The target is a bacterial HPr domain-containing protein.

Target sequence: MIRQQIIIQNKLGLHTRAAAKLVDVAKRYESNIELIYRDRIVNAKSIMGVITLGAQKDSVVDVAIDGSDENVAFEALQKLVNEKFGED

Starting minibinder: DNFLGPFDGDDMSPEMDALFDEQFEKMMAKMKEAAAAGDAAKVRRRGLEVVAEFRRRAGNDSPEVRWVVRFFREAISEFMEEHFGPEAANQ

Predicted structure:
């Protein structure tokens, strides 16, 4: 199990396109992936969950990943965030 | 991945990005309004109306358009399941 933080770096935050990309990446992995922000816990594979999280630029989001591919899943999510979701 | 190749949203044009944002917000608003009425068929219809409008305004069937359409359809399905249960989501 991994519990780590990511910091949202793109200007628009987890808006529609960024949320869609996050969900798309998360769905590639077997691990259970949760995002935790401001007392909300959402399934990272749920479009409605991620959209409603409300994370903006500079938001610190906890990521909890549990599964056989948890390490590569976290690396993929961190890379996506570091690339600012292909924005900016 | 799917049949459209490895498009993952990275090369989305600024125009498509703006259309995606605008249309998704419209879809959410329309579906929420219909859900308040308790009408599952109306929720699905309102969501699909936005998908059709998105396709019409995009004017093509490129990998990026197909990626957005898949996202919209999945969002409709999740919304239906949350409000009306799994059976409604599978229609």
């Amino acid at each position: 199990m991994i519990r780590q933080q990511i910091i949202i770096q793109n200007k628009l935050g987890l808006h529609t396109r960024a949320a869609a990309k996050l969900v798309d990446v998360a769905k590639r992995y077997e691990s259970n992936i949760e995002l935790i922000y401001r007392d909300r816990i959402v399934n990272a594979k749920s479009i409605m969950g991620v959209i409603t999280l409300g994370a903006q630029k500079d938001s610190v989001v906890d990521v909890a990943i549990d599964g056989s591919d948890e390490n590569v899943a976290f690396e993929a999510l961190q890379k996506l965030v570091n690339e600012k979701f292909g924005e900016d | 991945d799917n049949f459209l190749g490895p498009f993952d949203g990275d090369d989305m044009s600024p125009e498509m990005d703006a259309l995606f944002d605008e249309q998704f917000e419209k879809m959410m608003a329309k579906m929420k309004e219909a859900a308040a009425a308790g009408d599952a068929a109306k929720v699905r219809r309102r969501g699909l109306e936005v998908v059709a409008e998105f396709r019409r305004r995009a004017g093509n069937d490129s990998p990026e358009v197909r990626w957005v359409v898949r996202f919209f359809r999945e969002a409709i399905s999740e919304f239906m399941e949350e409000h009306f249960g799994p059976e409604a989501a599978n229609q």

Every structure and outcome here is a computer prediction of binding, based on how a model rates the interface, and none is a measurement.

Q: Round 1 tries D10Y+W67K on the starting design, the first parent. The binder's loop residue Asp10 forms a salt bridge with target Lys21, and Trp67, in helix 3, rests against target Ala20 and Lys21. What happens?

A: The variant is predicted to bind worse, so the parent stays. The model cannot place it reliably. Removing an acid and adding a lysine near target Lys21 may be electrostatically unfavorable, though the mutations cannot be judged separately.

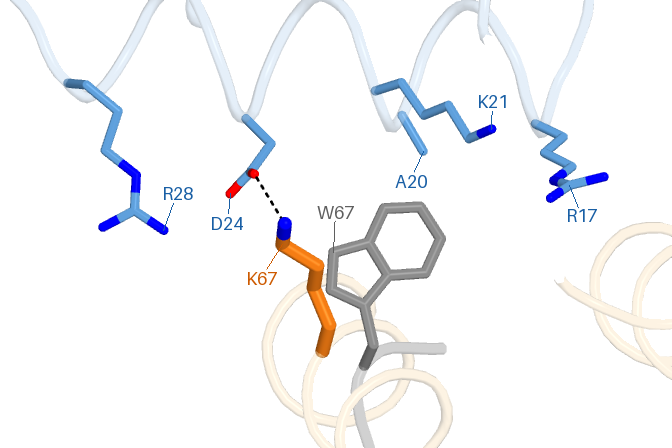
W67K near target Ala20, Lys21 and Asp24, with the old side chain gray, the new one orange and target residues blue. Here and below, any dashes link polar atoms that lie close in one sampled model; the description keeps to bonds found in a majority of the models.

Q: The backbone of Gly9, in the binder's loop, hydrogen-bonds to target Arg17. How does G9E fare in round 2?

A: It is less likely to bind, by the model, and is dropped. No dependable arrangement emerges. Perhaps another negative charge sits poorly among the binder's Asp8, Asp10 and Asp11.

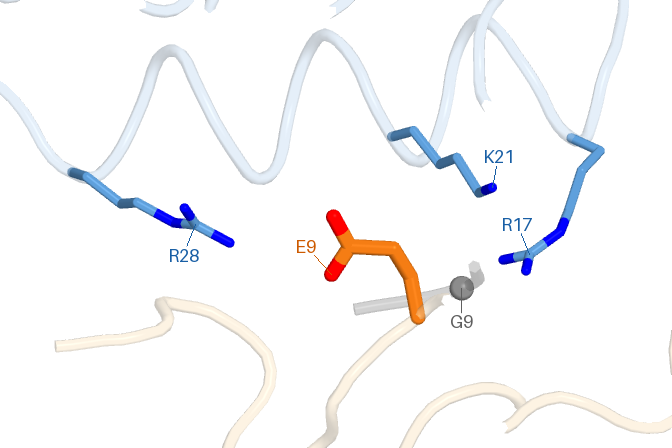
G9E with target Arg17, Lys21 and Arg28.

Q: Round 3 makes D17P in helix 1, where the binder's Asp17 lies against target Arg17 and forms a salt bridge with it. What follows?

A: Predicted binding is about the same, and the parent is kept. The binder docks differently, with Pro17 against target Met48, so the tie says little about the salt bridge's value in the original arrangement.

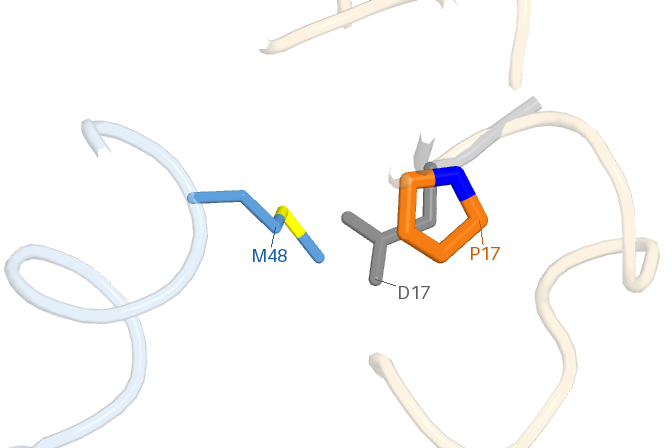
D17P with target Met48, the old binder overlaid on the new pose.

Q: What about D1S+F20W in round 4? The binder's Asp1 has no lasting target contact, while Phe20, in helix 1, meets target Thr16, Arg17 and Ala20.

A: This variant is expected to be a far stronger binder and becomes the parent. Trp20 covers the same residues, and Ser1 grazes target Arg28. The binder's Phe3 and Leu4 gain backbone hydrogen bonds to target Asp24, which loses its salt bridge to binder Arg70, and Phe3 settles against target Lys27. The larger ring may fill this helical surface better, but neither mutation can be credited alone.

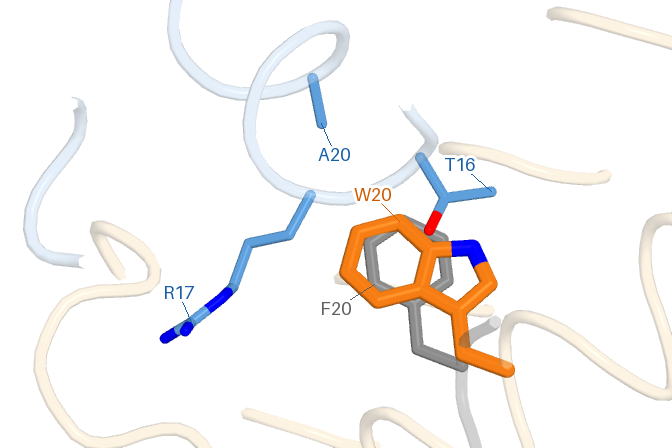
F20W with target Thr16, Arg17 and Ala20.

Q: Round 5 tests M28I+E78Y. The binder's Met28, in helix 1, touches target Met48. Its Glu78, in helix 3, lies along target Ser46, Ile47 and Met48, hydrogen-bonding to the serine and to the backbone of the other two. What is the result?

A: The pair is predicted to destabilize the complex greatly and is discarded. The model finds no trustworthy placement. A carboxylate suits the exposed backbone amides at the start of a helix, and tyrosine probably cannot replace it, although Ile28 may also contribute.

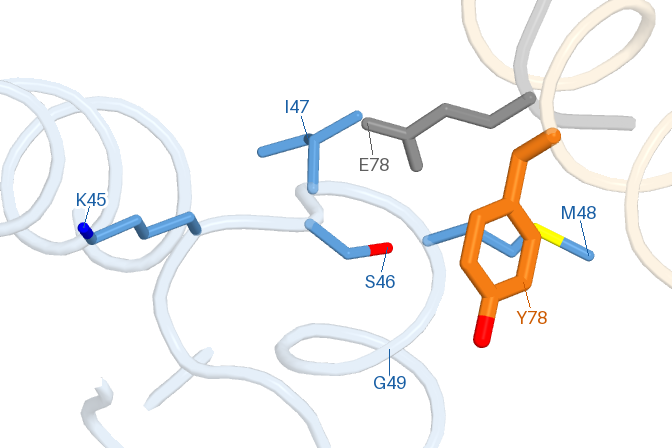
E78Y with target Ser46, Ile47 and Met48.

Q: Round 6 brings D17E+W67Y. The binder's Asp17 pairs with target Arg17, and its Trp67 contacts target Ala20 and Lys21. How does the variant compare?

A: By the model, it is about as likely to bind as the parent, which stays. Glu17 preserves the packing and salt bridge, while Tyr67 touches only target Ala20. Keeping an acid and an aromatic ring seems sufficient here.

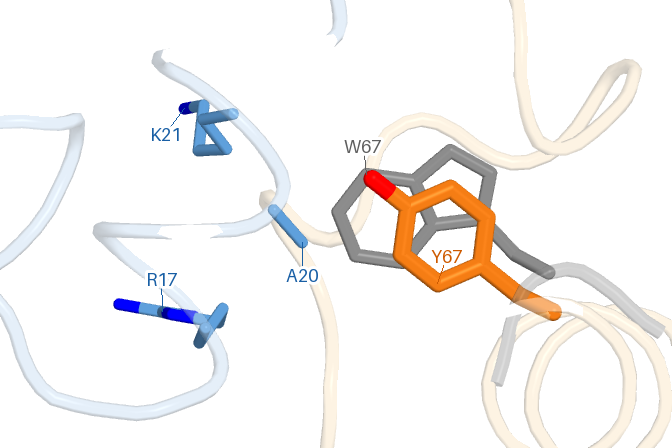
W67Y with target Arg17, Ala20 and Lys21.

Q: In round 7, E78M alone replaces the binder glutamate that hydrogen-bonds to target Ser46 and the backbone of Ile47 and Met48. What does the model say?

A: A much weaker binder is expected, with no reliable docking, and Glu78 is retained. Methionine has similar reach but no carboxylate, which suggests that this position needs the hydrogen bonds as well as the packing.

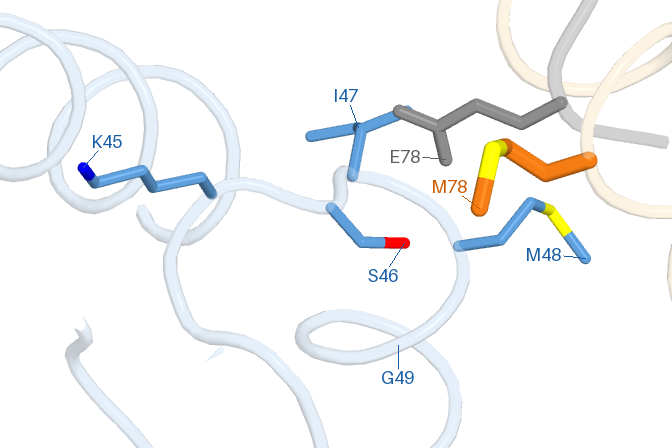
E78M with target Ser46, Ile47 and Met48.

Q: The binder's Asp10 still forms its salt bridge with target Lys21. What does D10L do in round 8?

A: The variant is predicted to bind far worse and is set aside. Leu10 finds no stable partner, and binder Phe3, Leu4 and Gly9 lose their backbone hydrogen bonds to the target. Instead, binder Phe7 meets target Lys21 and binder Asp8 pairs with target Arg28. The original salt bridge probably helps position the whole loop.

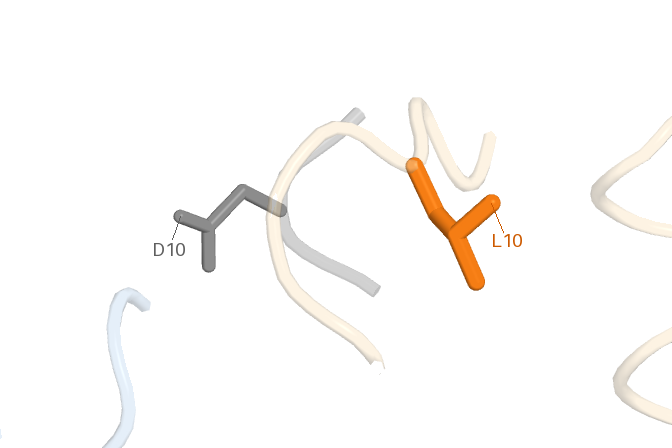
D10L, the old binder overlaid on the new pose, with no target residue near enough to draw.

Q: Round 9 puts D17Y at the binder position that pairs with target Arg17. How does it go?

A: The model makes it much less likely to bind, so Asp17 stays. There is no credible structure to inspect. Losing the charge pair may hurt, yet proline was tolerated in a different docking, so tyrosine's bulk may matter too.

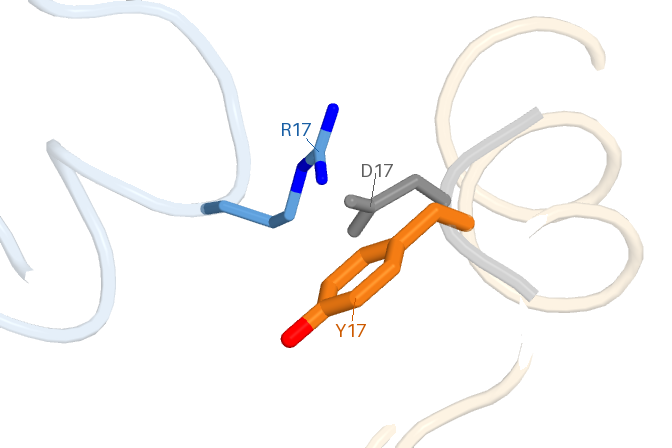
D17Y with target Arg17.

Q: The binder's loop residue Phe3 leans on target Val23 and Lys27, and its backbone hydrogen-bonds to target Asp24. What comes of F3Q in round 10?

A: The mutation is predicted to destabilize the complex severely and is not kept. Gln3 makes no persistent contact. Binder Met12 leaves target Arg17, binder Glu78 stops packing against target Ile47, and binder Phe7 reaches target Lys21. The ring at position 3 likely anchors the loop in a way that a polar amide cannot.

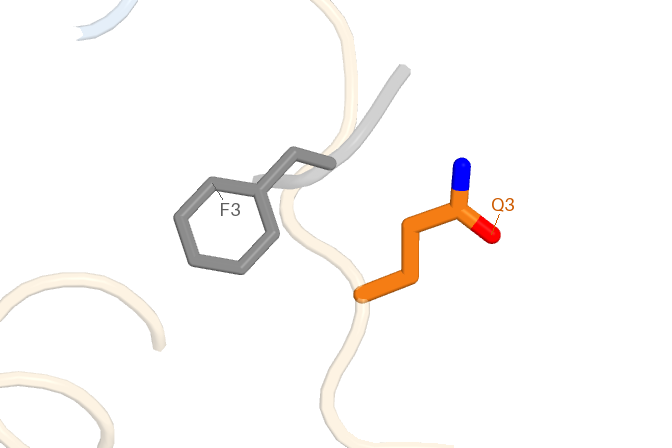
F3Q, the old binder superposed on the new pose, with no target residue within drawing range.

Q: Round 11 tries W20E, where the binder's Trp20 covers target Thr16, Arg17 and Ala20. What is the effect?

A: Far worse binding is predicted, and Trp20 remains. Glu20 only brushes target Thr16 and Arg17. Binder Gly9 loses its hydrogen bond to that arginine, while binder Asp21 gains one to target His15. Despite the nearby positive charge, this patch appears to prefer a broad ring to an acid.

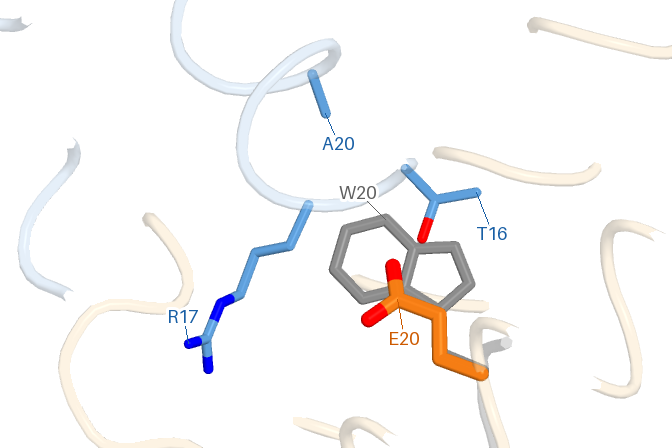
W20E with target Thr16, Arg17 and Ala20.

Q: In round 12, G9P changes the binder glycine whose backbone bonds to target Arg17. Where does that lead?

A: The variant is more likely to bind, by the model, and becomes the parent. Pro9 gives up the hydrogen bond and rests on target Lys21, and binder Ala75 reaches target Met48. Binder Leu4, Met12 and Trp20 lose contacts with target Asp24, Arg17 and Ala20, respectively. Nonpolar contact with the lysine's carbon chain, or a stiffer loop, may outweigh those losses.

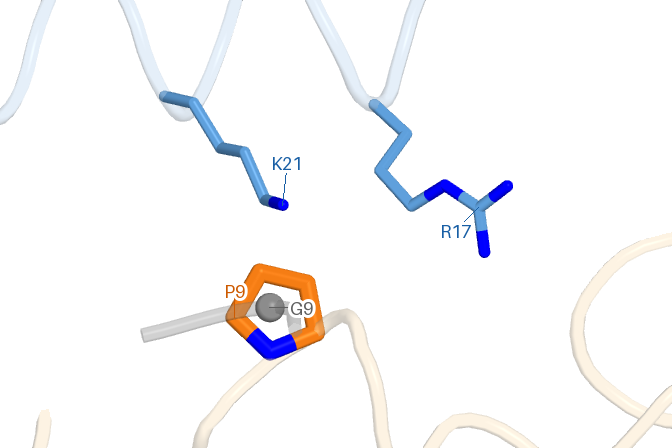
G9P with target Arg17 and Lys21.

Q: Round 13 makes F3N+W20M. The binder's Phe3 now touches target Val23, Asp24, Lys27 and Ile47 and keeps its backbone bond to Asp24, while its Trp20 meets target Thr16 and Arg17. How does the pair fare?

A: It is expected to be a far weaker binder, and the parent stands. The model cannot settle on a docking. Removing both rings probably costs too much packing, though each mutation's share is unknown.

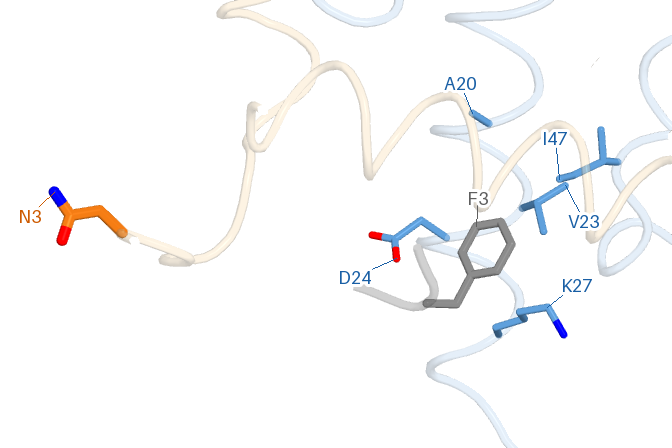
F3N near target Val23, Asp24, Lys27 and Ile47, the variant overlaid on the earlier design's pose.

Q: The binder's Met28 sits against target Met48. What does M28L do in round 14?

A: It is predicted to stabilize the complex and is carried forward. Leu28 touches the same methionine, so the contacts do not explain the gain. Leucine is less flexible and may give up less freedom on binding.

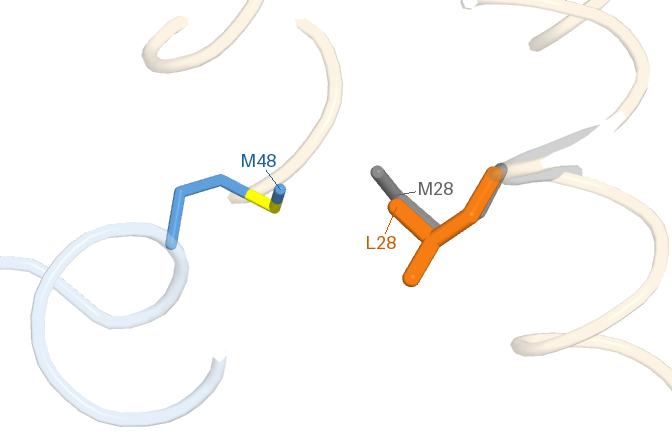
M28L with target Met48.

Q: In this parent, the binder's Pro9 lies against target Arg17 and Lys21. What happens with P9L in round 15?

A: The variant is predicted to bind better and takes over as parent. Leu9 keeps both contacts and adds target Ala20. Binder Asp17 and Trp20 regain packing against target Arg17 and Ala20, respectively, and binder Asp21 hydrogen-bonds to target His15. A longer nonpolar side chain seems to fill the space between the arginine and lysine, suggesting that packing matters more here than rigidity.

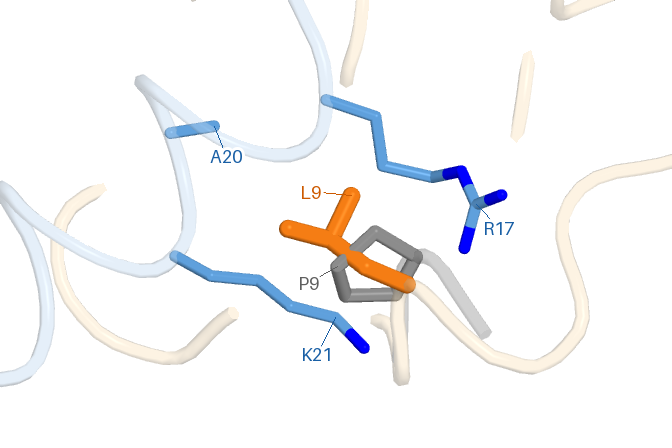
P9L with target Arg17, Ala20 and Lys21.

Q: Round 16 tests E74M in helix 3, where the binder's Glu74 contacts target Ile47. What is the outcome?

A: A weaker binder is expected, so Glu74 stays. Met74 touches the same isoleucine, and the contacts leave the difference unexplained. The acid may benefit from being near target Lys27, its salt-bridge partner in the starting design.

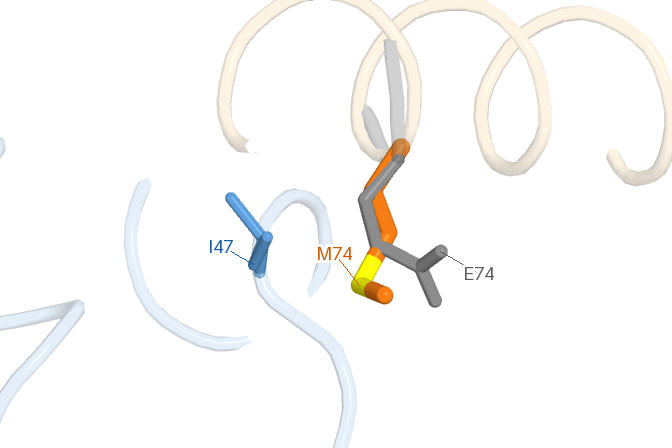
E74M with target Ile47.

Q: Which design ranks highest overall?

A: The round 15 variant, which carries D1S+G9L+F20W+M28L and is predicted to bind far better than the start.

Its sequence: SNFLGPFDLDDMSPEMDALWDEQFEKMLAKMKEAAAAGDAAKVRRRGLEVVAEFRRRAGNDSPEVRWVVRFFREAISEFMEEHFGPEAANQ

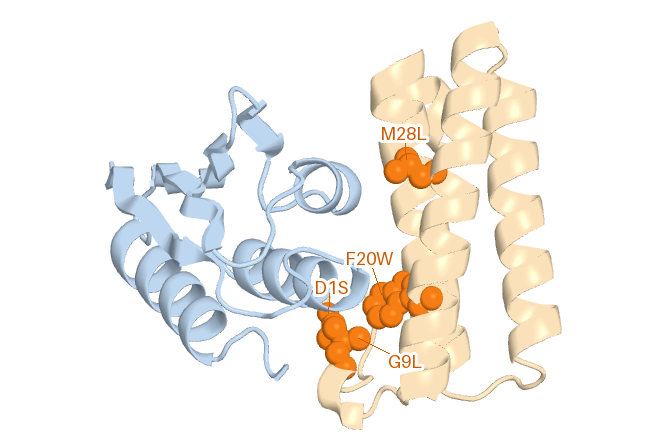
The whole final complex, target pale blue and binder pale orange, with side chains that differ from the start as orange spheres.

Q: What does this target want from a binder?

A: The predictions favor aromatic and aliphatic packing across the target's helices. Binder Trp20 covers target Thr16, Arg17 and Ala20, and binder Phe3 sits among target Val23, Asp24, Lys27 and Ile47. Leucine is preferred at binder position 9, between target Arg17 and Lys21, and at position 28, against target Met48. Binder Phe24 and Phe71 also cover target Thr16 and Ile51, though neither is varied.

They also favor well-placed acids on the binder: Glu78 for target Ser46 and the adjoining backbone, Asp10 for target Lys21, and aspartate or probably glutamate at position 17 for target Arg17. Glutamate is preferred over methionine at position 74.

The predictions argue against replacing those acids with large uncharged side chains, giving up the rings at binder positions 3 and 20, or placing glutamate at position 9 or 20 simply because a positive target residue lies nearby.